Interviewer: The target is a putative pterin-4-alpha-carbinolamine dehydratase from bacteria, and the binder is a nanobody.
Target sequence: MTRPQIPDTAIPDGWTRDGDAIARRFTFANFSQAWGFMSRVALLAEAADHHPDWRNVWNRVDIRLTTHDAGGLTAKDTDLARAINDLKDDHRT
Starting nanobody, numbered straight along the chain: QVQLVESGGGSAQPGGSLRLSCAVSGSIDSIELAGWFRQAPGKQRELVARIARSGSLTNYADSVKGRFTISRDNGWNTVYLQSNSLKPEDSAVYYCNVFTIDEATGIIYKYWGQGTQVTVSS

Predicted complex (target, then binder):
């Protein structure tokens, strides 16, 4: 079965190819800001029905996206990555 | 604190359409995700559609893809479900829900509407 290839030009700003995935590190001023960001990402993942492989240590959030049943990247990964980028830039203060 | 009031339910013929509305009031700016769920008698409540505030992310149950469309107005005062090409299997109570995030704490709160009945004749 042939799956579509995700070209490097389709990888959103700030994300890098990491094997069969794309990854990005986000750093915040403190844990509360990192947790707030993660909570928003969790709701994006719920909307997309597509969930990250991620970890949090204090103010750092490392996010890795891949489509396991496709054995690599799909539009689900790049679409979620783009929505996460928009979330980080979207301040409602 | 968010209040949800659903409307637009009712009876339809097979192949017909209904537009469900969920009027949202309260802390609307804190809403990050909205959705529609449904529950038929003797079945578990199931996801129908979801829409996130950030990005263009939507998700649909396989059983409604191509027939149902979730949307919202620009202010998130109303969340819609346009239900086309209705089938008897779509008969259920439809529930609107939203998730809010407290900006200071990151705590997620979930709210449900009361439900609106959709009945598609067999």
């Amino acid at each position: 079965m042939t799956r579509p290839q995700i070209p490097d030009t389709a990888i959103p700003d700030g994300w890098t190819r990491d094997g069969d995935a794309i990854a990005r590190r986000f750093t915040f001023a403190n844990f509360s800001q990192a947790w707030g960001f993660m909570s928003r990402v969790a709701l994006l993942a719920e909307a997309a029905d597509h969930h990250p492989d991620w970890r949090n240590v204090w103010n750092r959030v490392d996010i890795r996206l891949t489509t396991h049943d496709a054995g690599g990247l799909t539009a689900k990964d790049t679409d979620l990555a783009r929505a996460i980028n928009d979330l980080k830039d979207d301040h409602r203060t | 604190q968010v209040q949800l009031v659903e409307s637009g339910g009712g009876s339809a013929q097979p192949g017909g359409s209904l537009r469900l509305s969920c009027a949202v009031s309260g802390s609307i700016d804190s809403i990050e995700l909205a959705g529609w769920f449904r529950q038929a008698p003797g079945k578990q409540r199931e996801l129908v559609a979801r829409i996130a505030r950030s990005g263009s992310l939507t998700n649909y149950a396989d059983s409604v893809k191509g027939r149902f469309t979730i949307s919202r107005d620009n202010g998130w005062n109303t969340v819609y479900l346009q239900s086309n090409s209705l089938k008897p299997e779509d008969s259920a109570v439809y529930y609107c829900n939203v998730f809010t995030i407290d900006e200071a704490t990151g705590i997620i709160y979930k709210y449900w509407g009361q439900g609106t009945q959709v009945t598609v004749s067999s």

Designer: Every structure and every effect here is computed, read from how a structure prediction model rates the interface, and no experiment has confirmed any of it.

Interviewer: How would the mutation L33->R change the starting design's interaction with the target?

Designer: L33 sits in CDR1. The starting design has no reliably predicted placement on the target, so no contact can be assigned to it. The mutation is predicted to weaken the interaction. R33 has no dependable placement either, so the contacts can't say why. The start remains the current lead.

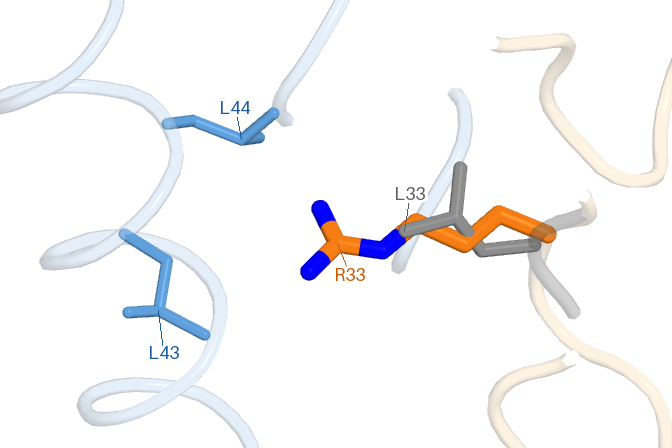
Binder mutation L33->R, old side chain gray and new one orange, near target residues L43 and L44 in blue, with the old binder laid onto the new pose. The close-ups each come from a single predicted structure, whose polar contacts are dashed; the text goes by what most predictions agree on, which may be fewer bonds.

Interviewer: I'm thinking about D29->W for the binder. Worth it?

Designer: D29 is also in CDR1, and again no contact can be trusted. Not for binding; no change is expected. W29 is much larger and aromatic, but the model still finds no dependable placement, so there is nothing to interpret. The lead stays as it is.

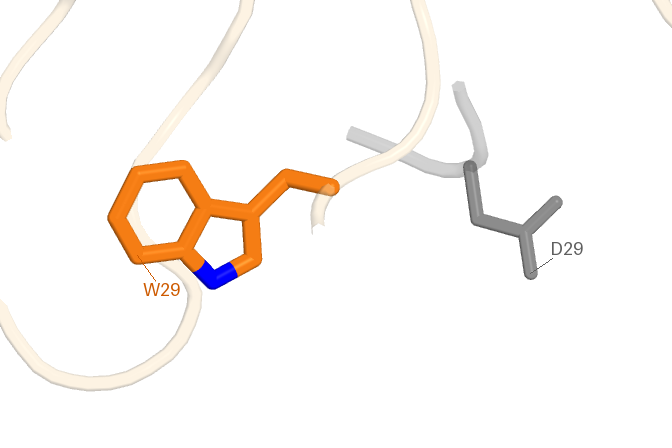
Binder mutation D29->W, with the old binder laid onto the new pose and no target residue close enough to be drawn.

Interviewer: Suppose someone swapped in S54->Y and L57->Y together. Would that be an upgrade for binding?

Designer: Both positions are in CDR2, and neither has a contact we can rely on in the current lead. Yes, a predicted upgrade, and the pair is carried forward. Y54 now lies against the target's D86, L87 and D90, with hydrogen bonds to D90 and R92. Y57 covers L44, A47, A48 and L80, and its side chain hydrogen-bonds to the backbone of D79 and L80. Tyrosine probably suits this surface because it offers both a broad ring and a polar hydroxyl. The two changes came together, so the credit can't be divided.

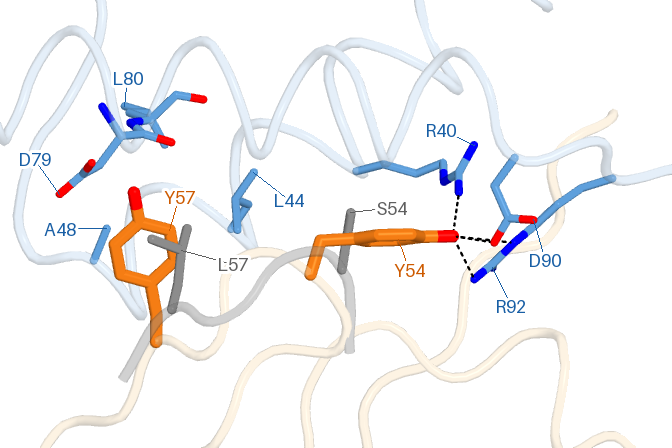
Binder mutations S54->Y and L57->Y, with target residues R40, L44, A48, D79, L80, D90 and R92.

Interviewer: Does Y57->F undermine what the current lead already does well against the target?

Designer: Y57 has the contacts I just described: small greasy residues under the ring, plus hydrogen bonds to the backbone of D79 and L80. No, it is predicted to keep pace. F57 gives up those hydrogen bonds but still covers L44, A47, A48 and L80, and adds D79 and A83. Nearby, the binder's N59 picks up contact with A47. The extra packing may offset the lost polar contacts. Y57 stays in the lead.

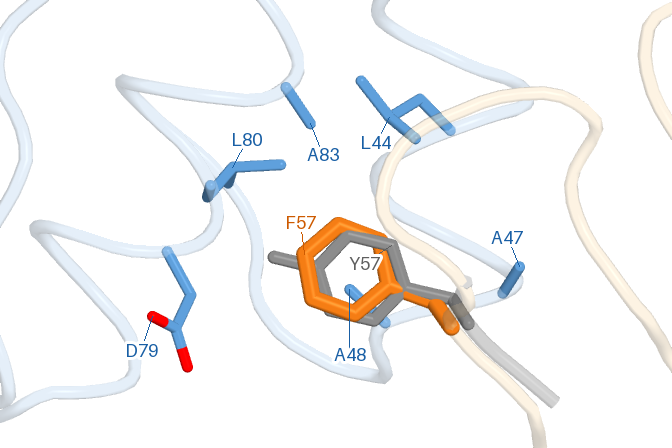
Binder mutation Y57->F, with target residues L44, A47, A48, D79, L80 and A83.

Interviewer: Is the I101->V variant predicted to hold the target more tightly or more loosely than the current lead does?

Designer: I101 is in CDR3 and rests on the target's S39, R40 and L43. More tightly, by a wide margin, according to the prediction, so V101 joins the two tyrosines in the lead. V101 contacts G36, S39 and R40, trading L43 for G36. The smaller side chain may fit this stretch better, though so modest a change in contacts hardly explains so large a gain.

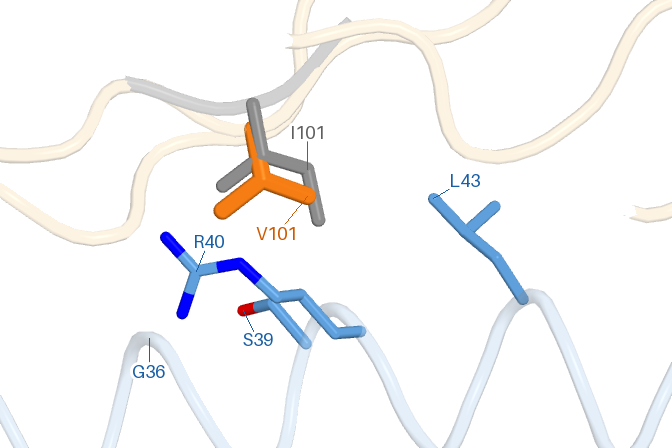
Binder mutation I101->V, with target residues G36, S39, R40 and L43.

Interviewer: How would A52->L and Y54->W, made together, change the interaction?

Designer: A52, in CDR2, only grazes L44 and A47. Y54 does more, lying against D86, L87, D90 and H91 and hydrogen-bonding to D90. The pair is predicted to weaken the interaction severely. The model no longer places the binder with confidence, so neither new side chain has a contact to report. Added bulk at both positions may be hard to accommodate, but the pair doesn't show which change matters more. The lead is unchanged.

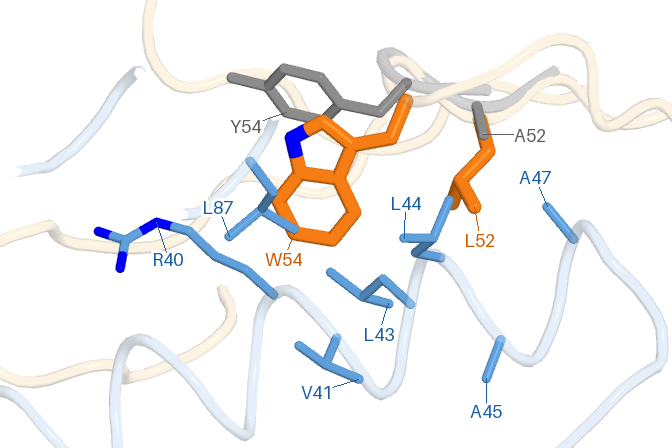
Binder mutations A52->L and Y54->W, laid onto the earlier design's pose, with target residues R40, V41, L43, L44, A45, A47 and L87.

Interviewer: What about Y54->F with N59->R? Worth it?

Designer: Y54 has the contacts just listed, including the hydrogen bond to D90, while N59 merely brushes A47 and D49. Probably not; binding is predicted to fall. F54 keeps D86, L87 and D90 but loses H91 and the hydrogen bond. R59 gains a salt bridge with the target's E46, a hydrogen bond to E46's backbone, and packing on A47 and D49. Elsewhere, R50 loses A47, E103 gains contact with R92, and the binder's R53 comes near R92, another positive charge. The new salt bridge apparently doesn't make up for the losses, but the two mutations can't be separated. The lead stands.

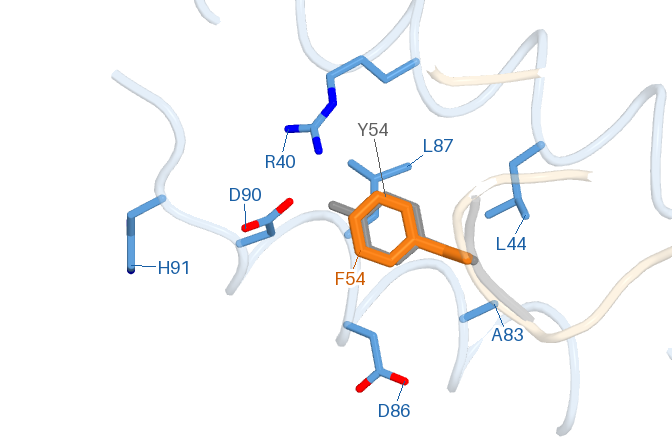
Binder mutation Y54->F, with target residues R40, L44, A83, D86, L87, D90 and H91.

Interviewer: Suppose someone swapped in Y54->S and Y57->F. An upgrade?

Designer: Y54 covers D86, L87, D90 and H91 and bonds to D90. Y57 covers L44, A47 and A48 and bonds to the backbone of L80. No, a predicted downgrade. S54 keeps only a hydrogen bond to the backbone of A83, while F57 swaps its own hydrogen bond for wider packing on D79, L80 and A83. R53 again ends up near R92. Since Y57->F alone was neutral in an earlier lead, losing the ring at 54 is the likelier cause, though not a proven one. Both tyrosines stay.

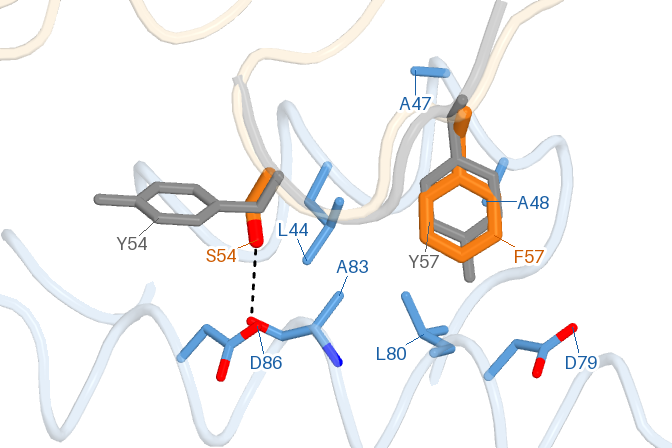
Binder mutations Y54->S and Y57->F, with target residues L44, A47, A48, D79, L80, A83 and D86.

Interviewer: Does L33->R, now tried in this lead, undermine what it does well?

Designer: L33 now has a clear partner, the target's L43. Yes, the mutation is predicted to undermine it badly. The confident placement disappears, and with it any contact for R33. A charged side chain is probably a poor match for a greasy leucine. L33 stays.

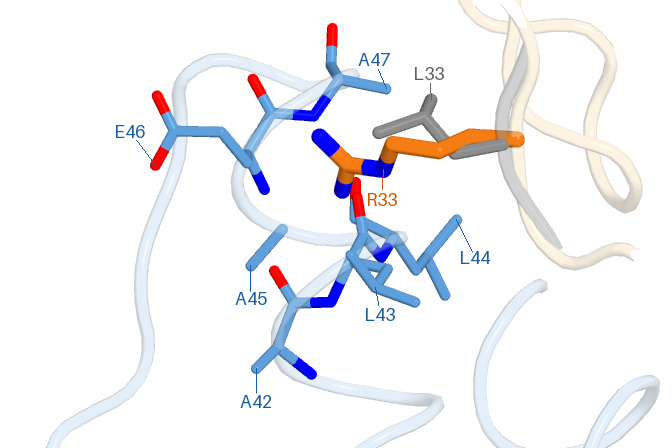
Binder mutation L33->R, laid onto the earlier design's pose, with target residues A42, L43, L44, A45, E46 and A47.

Interviewer: Is the G106->R variant predicted to be a tighter or a looser binder than the current lead?

Designer: G106, in CDR3, has no side chain, but its backbone hydrogen-bonds to S39. Far looser, by prediction. R106 packs against S32, Q33 and G36 and no longer bonds to S39. Elsewhere, E32 forms a salt bridge with R92, D29's backbone bonds to R92, and R53 sits near R92's like charge. Added contacts don't bring a better prediction here; a long, charged side chain is probably too much for this spot. G106 stays.

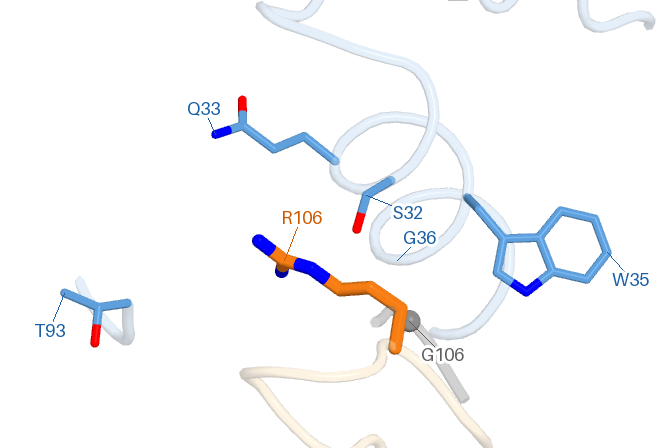
Binder mutation G106->R, with target residues S32, Q33, W35, G36 and T93.

Interviewer: How would Y54->P change the interaction?

Designer: The tyrosine's contacts are D86, L87, D90 and H91, with the hydrogen bond to D90. Losing it for proline is predicted to weaken the interaction greatly. P54 has no reliable contact, as the placement itself becomes uncertain. Proline offers neither an aromatic ring nor a hydroxyl, which probably matters. The lead keeps Y54.

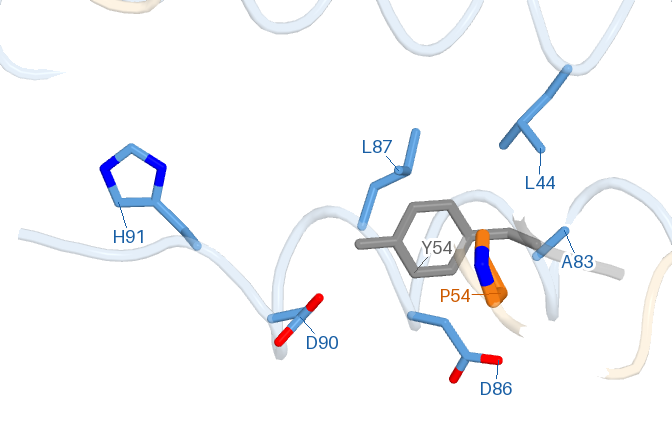
Binder mutation Y54->P, with target residues L44, A83, D86, L87, D90 and H91.

Interviewer: I'm considering L33->V with R50->D. Worth it?

Designer: L33 rests on L43. R50, in CDR2, forms a salt bridge with the target's E46 and touches A47. Probably not; binding is predicted to fall sharply. No confident placement survives, so neither V33 nor D50 has a contact to describe. D50 would set a negative charge where a positive one met E46, a likely problem, but the valine may contribute too. Neither change is kept.

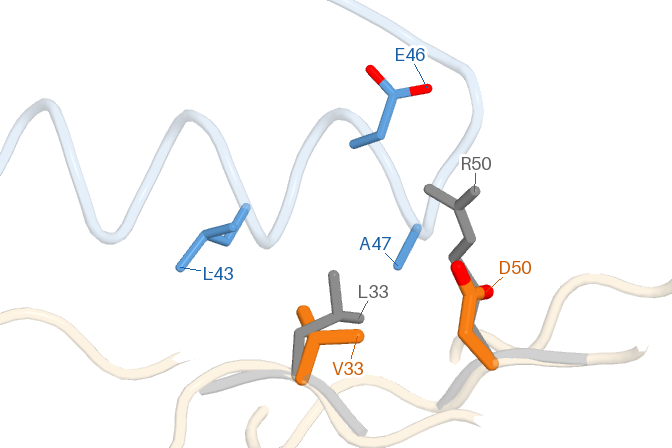
Binder mutations L33->V and R50->D, laid onto the earlier design's pose, with target residues L43, E46 and A47.

Interviewer: Suppose someone swapped in E32->L. Would that be an upgrade?

Designer: E32, in CDR1, packs on R40 and L43 and forms a salt bridge with R40. No, a large predicted downgrade. L32 still packs on both residues but can't form the salt bridge. Nearby, R50 loses A47, and Y57 trades L44 for A83. Losing the charge that pairs with R40 is the likeliest reason. E32 stays.

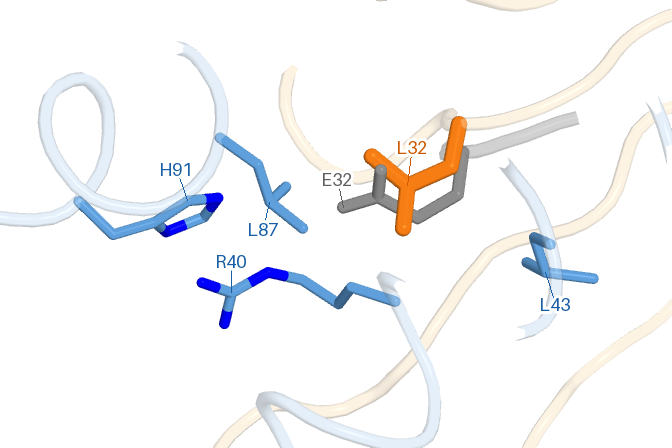
Binder mutation E32->L, with target residues R40, L43, L87 and H91.

Interviewer: Does G106->N undermine the current lead?

Designer: G106 contributes its backbone hydrogen bond to S39. No, the variant is predicted to keep pace. N106 loses that bond, but its side chain hydrogen-bonds to S32, both side chain and backbone, and packs on G36. L33 loses its contact with L43. The new polar contacts may balance the losses, and asparagine is smaller than arginine and uncharged. The lead keeps glycine.

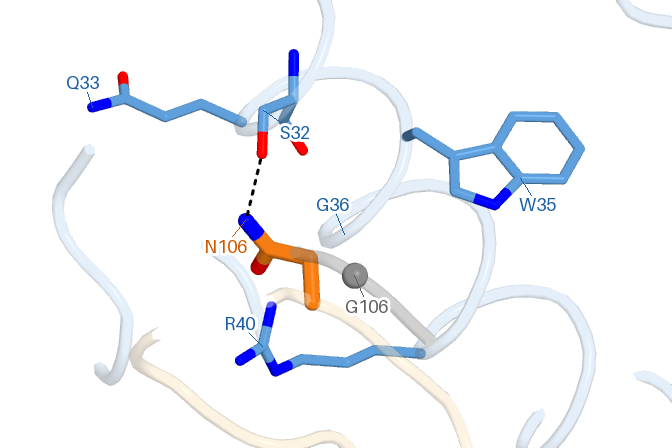
Binder mutation G106->N, with target residues S32, Q33, W35, G36 and R40.

Interviewer: And Y54->A: is it predicted to be tighter or looser than the current lead?

Designer: Y54's ring covers D86, L87, D90 and H91, and it hydrogen-bonds to D90. Much looser, by prediction. A54 just grazes L44 and L87, and R50 loses A47. Alanine is too small to replace the ring and has no polar group for D90, which probably accounts for the drop. Y54 stays.

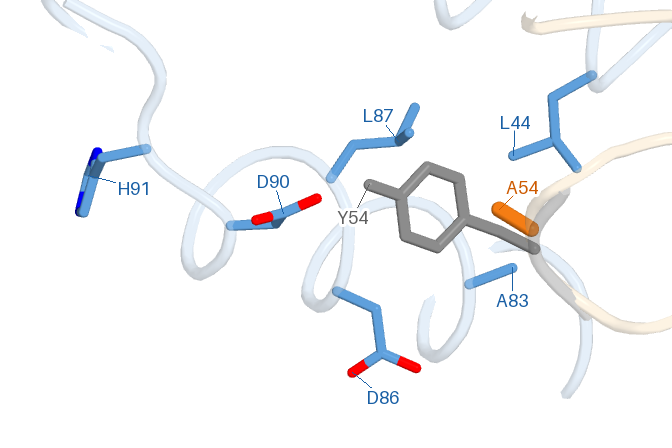
Binder mutation Y54->A, with target residues L44, A83, D86, L87, D90 and H91.

Interviewer: How would I28->T and S56->G together change the interaction?

Designer: I28 is in CDR1 and S56 in CDR2, and neither has a lasting contact with the target. The pair is predicted to strengthen the interaction, so both changes enter the lead. T28 and G56 have no lasting contact either. N59 gains contact with A47 while R50 loses it, which is too little to explain the result or to say which mutation helps.

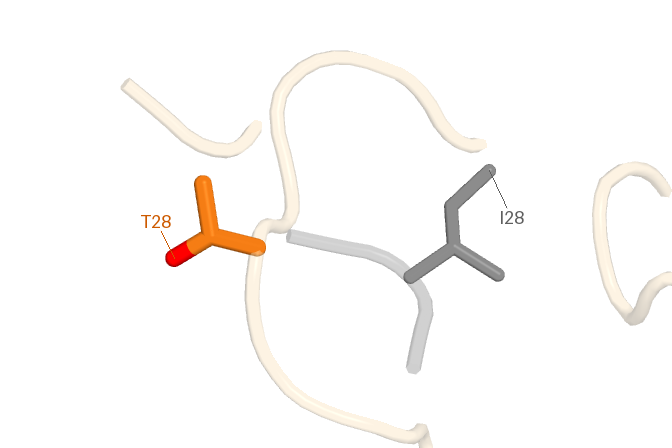
Binder mutation I28->T, with the old binder laid onto the new pose and no target residue close enough to be drawn.

Interviewer: With those in place, is L33->R worth it?

Designer: L33 still rests on L43. Probably not; binding is predicted to fall. This time R33 keeps contact with L43 and hydrogen-bonds to its backbone. Even so, putting a charge against a greasy residue probably costs more than that bond returns. L33 stays.

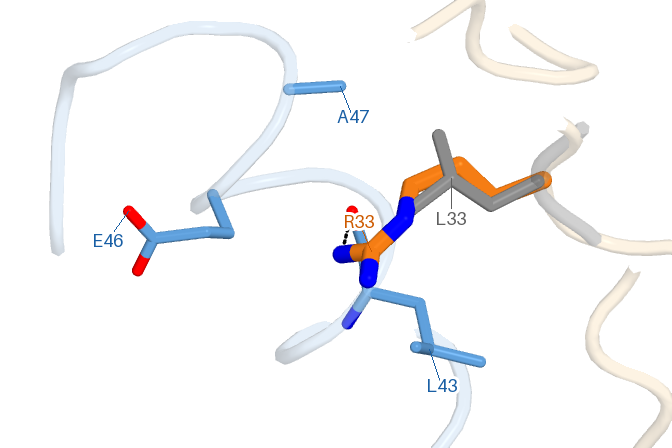
Binder mutation L33->R, with target residues L43, E46 and A47.

Interviewer: Suppose someone swapped in L33->R along with Y109->S. An upgrade?

Designer: L33 packs on L43; Y109, in CDR3, has no steady target contact. No, more of a wash, by prediction. R33 has the same contacts as in the previous variant, and S109 has no steady contact either. Y109->S may offset the cost of the arginine, but the contacts don't show how. The lead is unchanged.

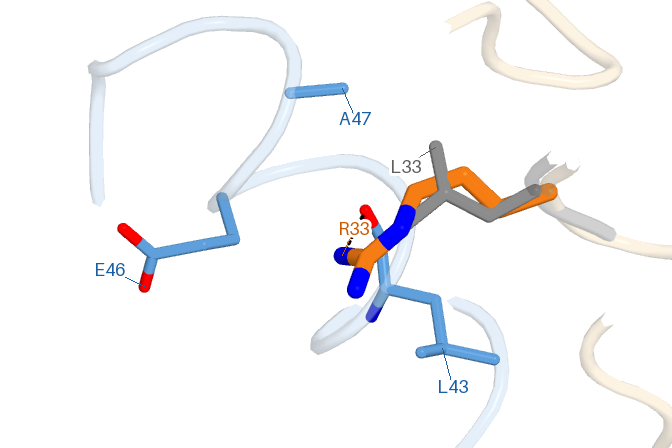
Binder mutation L33->R, from the variant that also carries Y109->S, with target residues L43, E46 and A47.

Interviewer: Does L33->R with I107->G undermine the current lead?

Designer: L33 has its contact with L43, and I107, in CDR3, has no steady one. Yes, the pair is predicted to undermine it. R33 bonds to L43's backbone but no longer packs on that residue, and G107 has no steady contact. Y54 gains a hydrogen bond to R40, which doesn't rescue the variant. Lost packing on L43 may contribute, though the share due to I107->G is unknown.

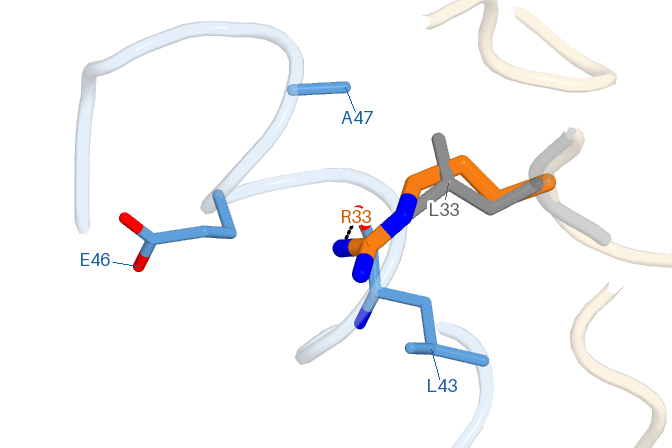
Binder mutation L33->R, from the variant that also carries I107->G, with target residues L43, E46 and A47.

Interviewer: Which design comes out on top overall?

Designer: The one carrying I28->T, S54->Y, S56->G, L57->Y and I101->V. It is predicted to be far better than the start, with a confident placement on the target.
Final nanobody: QVQLVESGGGSAQPGGSLRLSCAVSGSTDSIELAGWFRQAPGKQRELVARIARYGGYTNYADSVKGRFTISRDNGWNTVYLQSNSLKPEDSAVYYCNVFTVDEATGIIYKYWGQGTQVTVSS

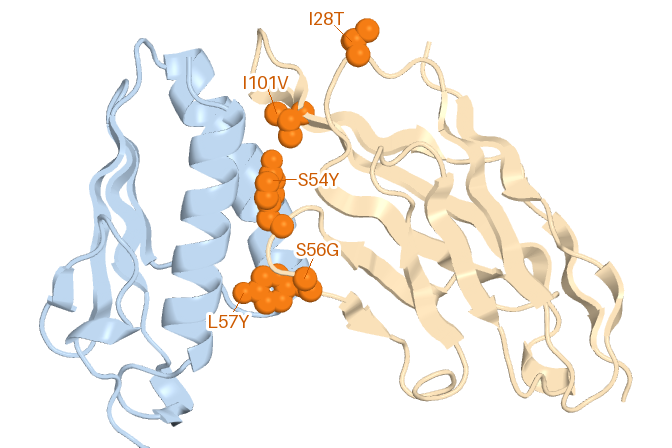
The whole final complex, target pale blue and binder pale orange, with the side chains that differ from the start shown as orange spheres.

Interviewer: So what does this target want from a binder?

Designer: The predictions favor a mostly greasy surface with a few well-placed polar partners. Position 54 wants tyrosine, over L44, D86, L87 and D90: proline and alanine are each predicted to be far worse alone, while tryptophan, phenylalanine and serine also lost ground but were tried only alongside other changes. Position 57 wants an aromatic ring over L44, A47 and A48, with tyrosine and phenylalanine about equal.

In CDR1, keep an acid at 32 to pair with R40, and a greasy leucine at 33 to meet L43. Arginine at 33 lost ground every time it was tried alone, and only broke even beside Y109->S. In CDR3, valine at 101 beats isoleucine, and 106 accepts glycine or asparagine but not arginine. F99 and I108 also pack on L43, and E103 pairs with R40, but none of these was varied.

Some questions stay open. I28->T and S56->G are predicted to help as a pair without any lasting target contact, and R50->D was tried only alongside L33->V. Above all, the predictions favor avoiding arginine at 33, keeping the ring at 54, and not judging a mutation by how many new contacts it makes.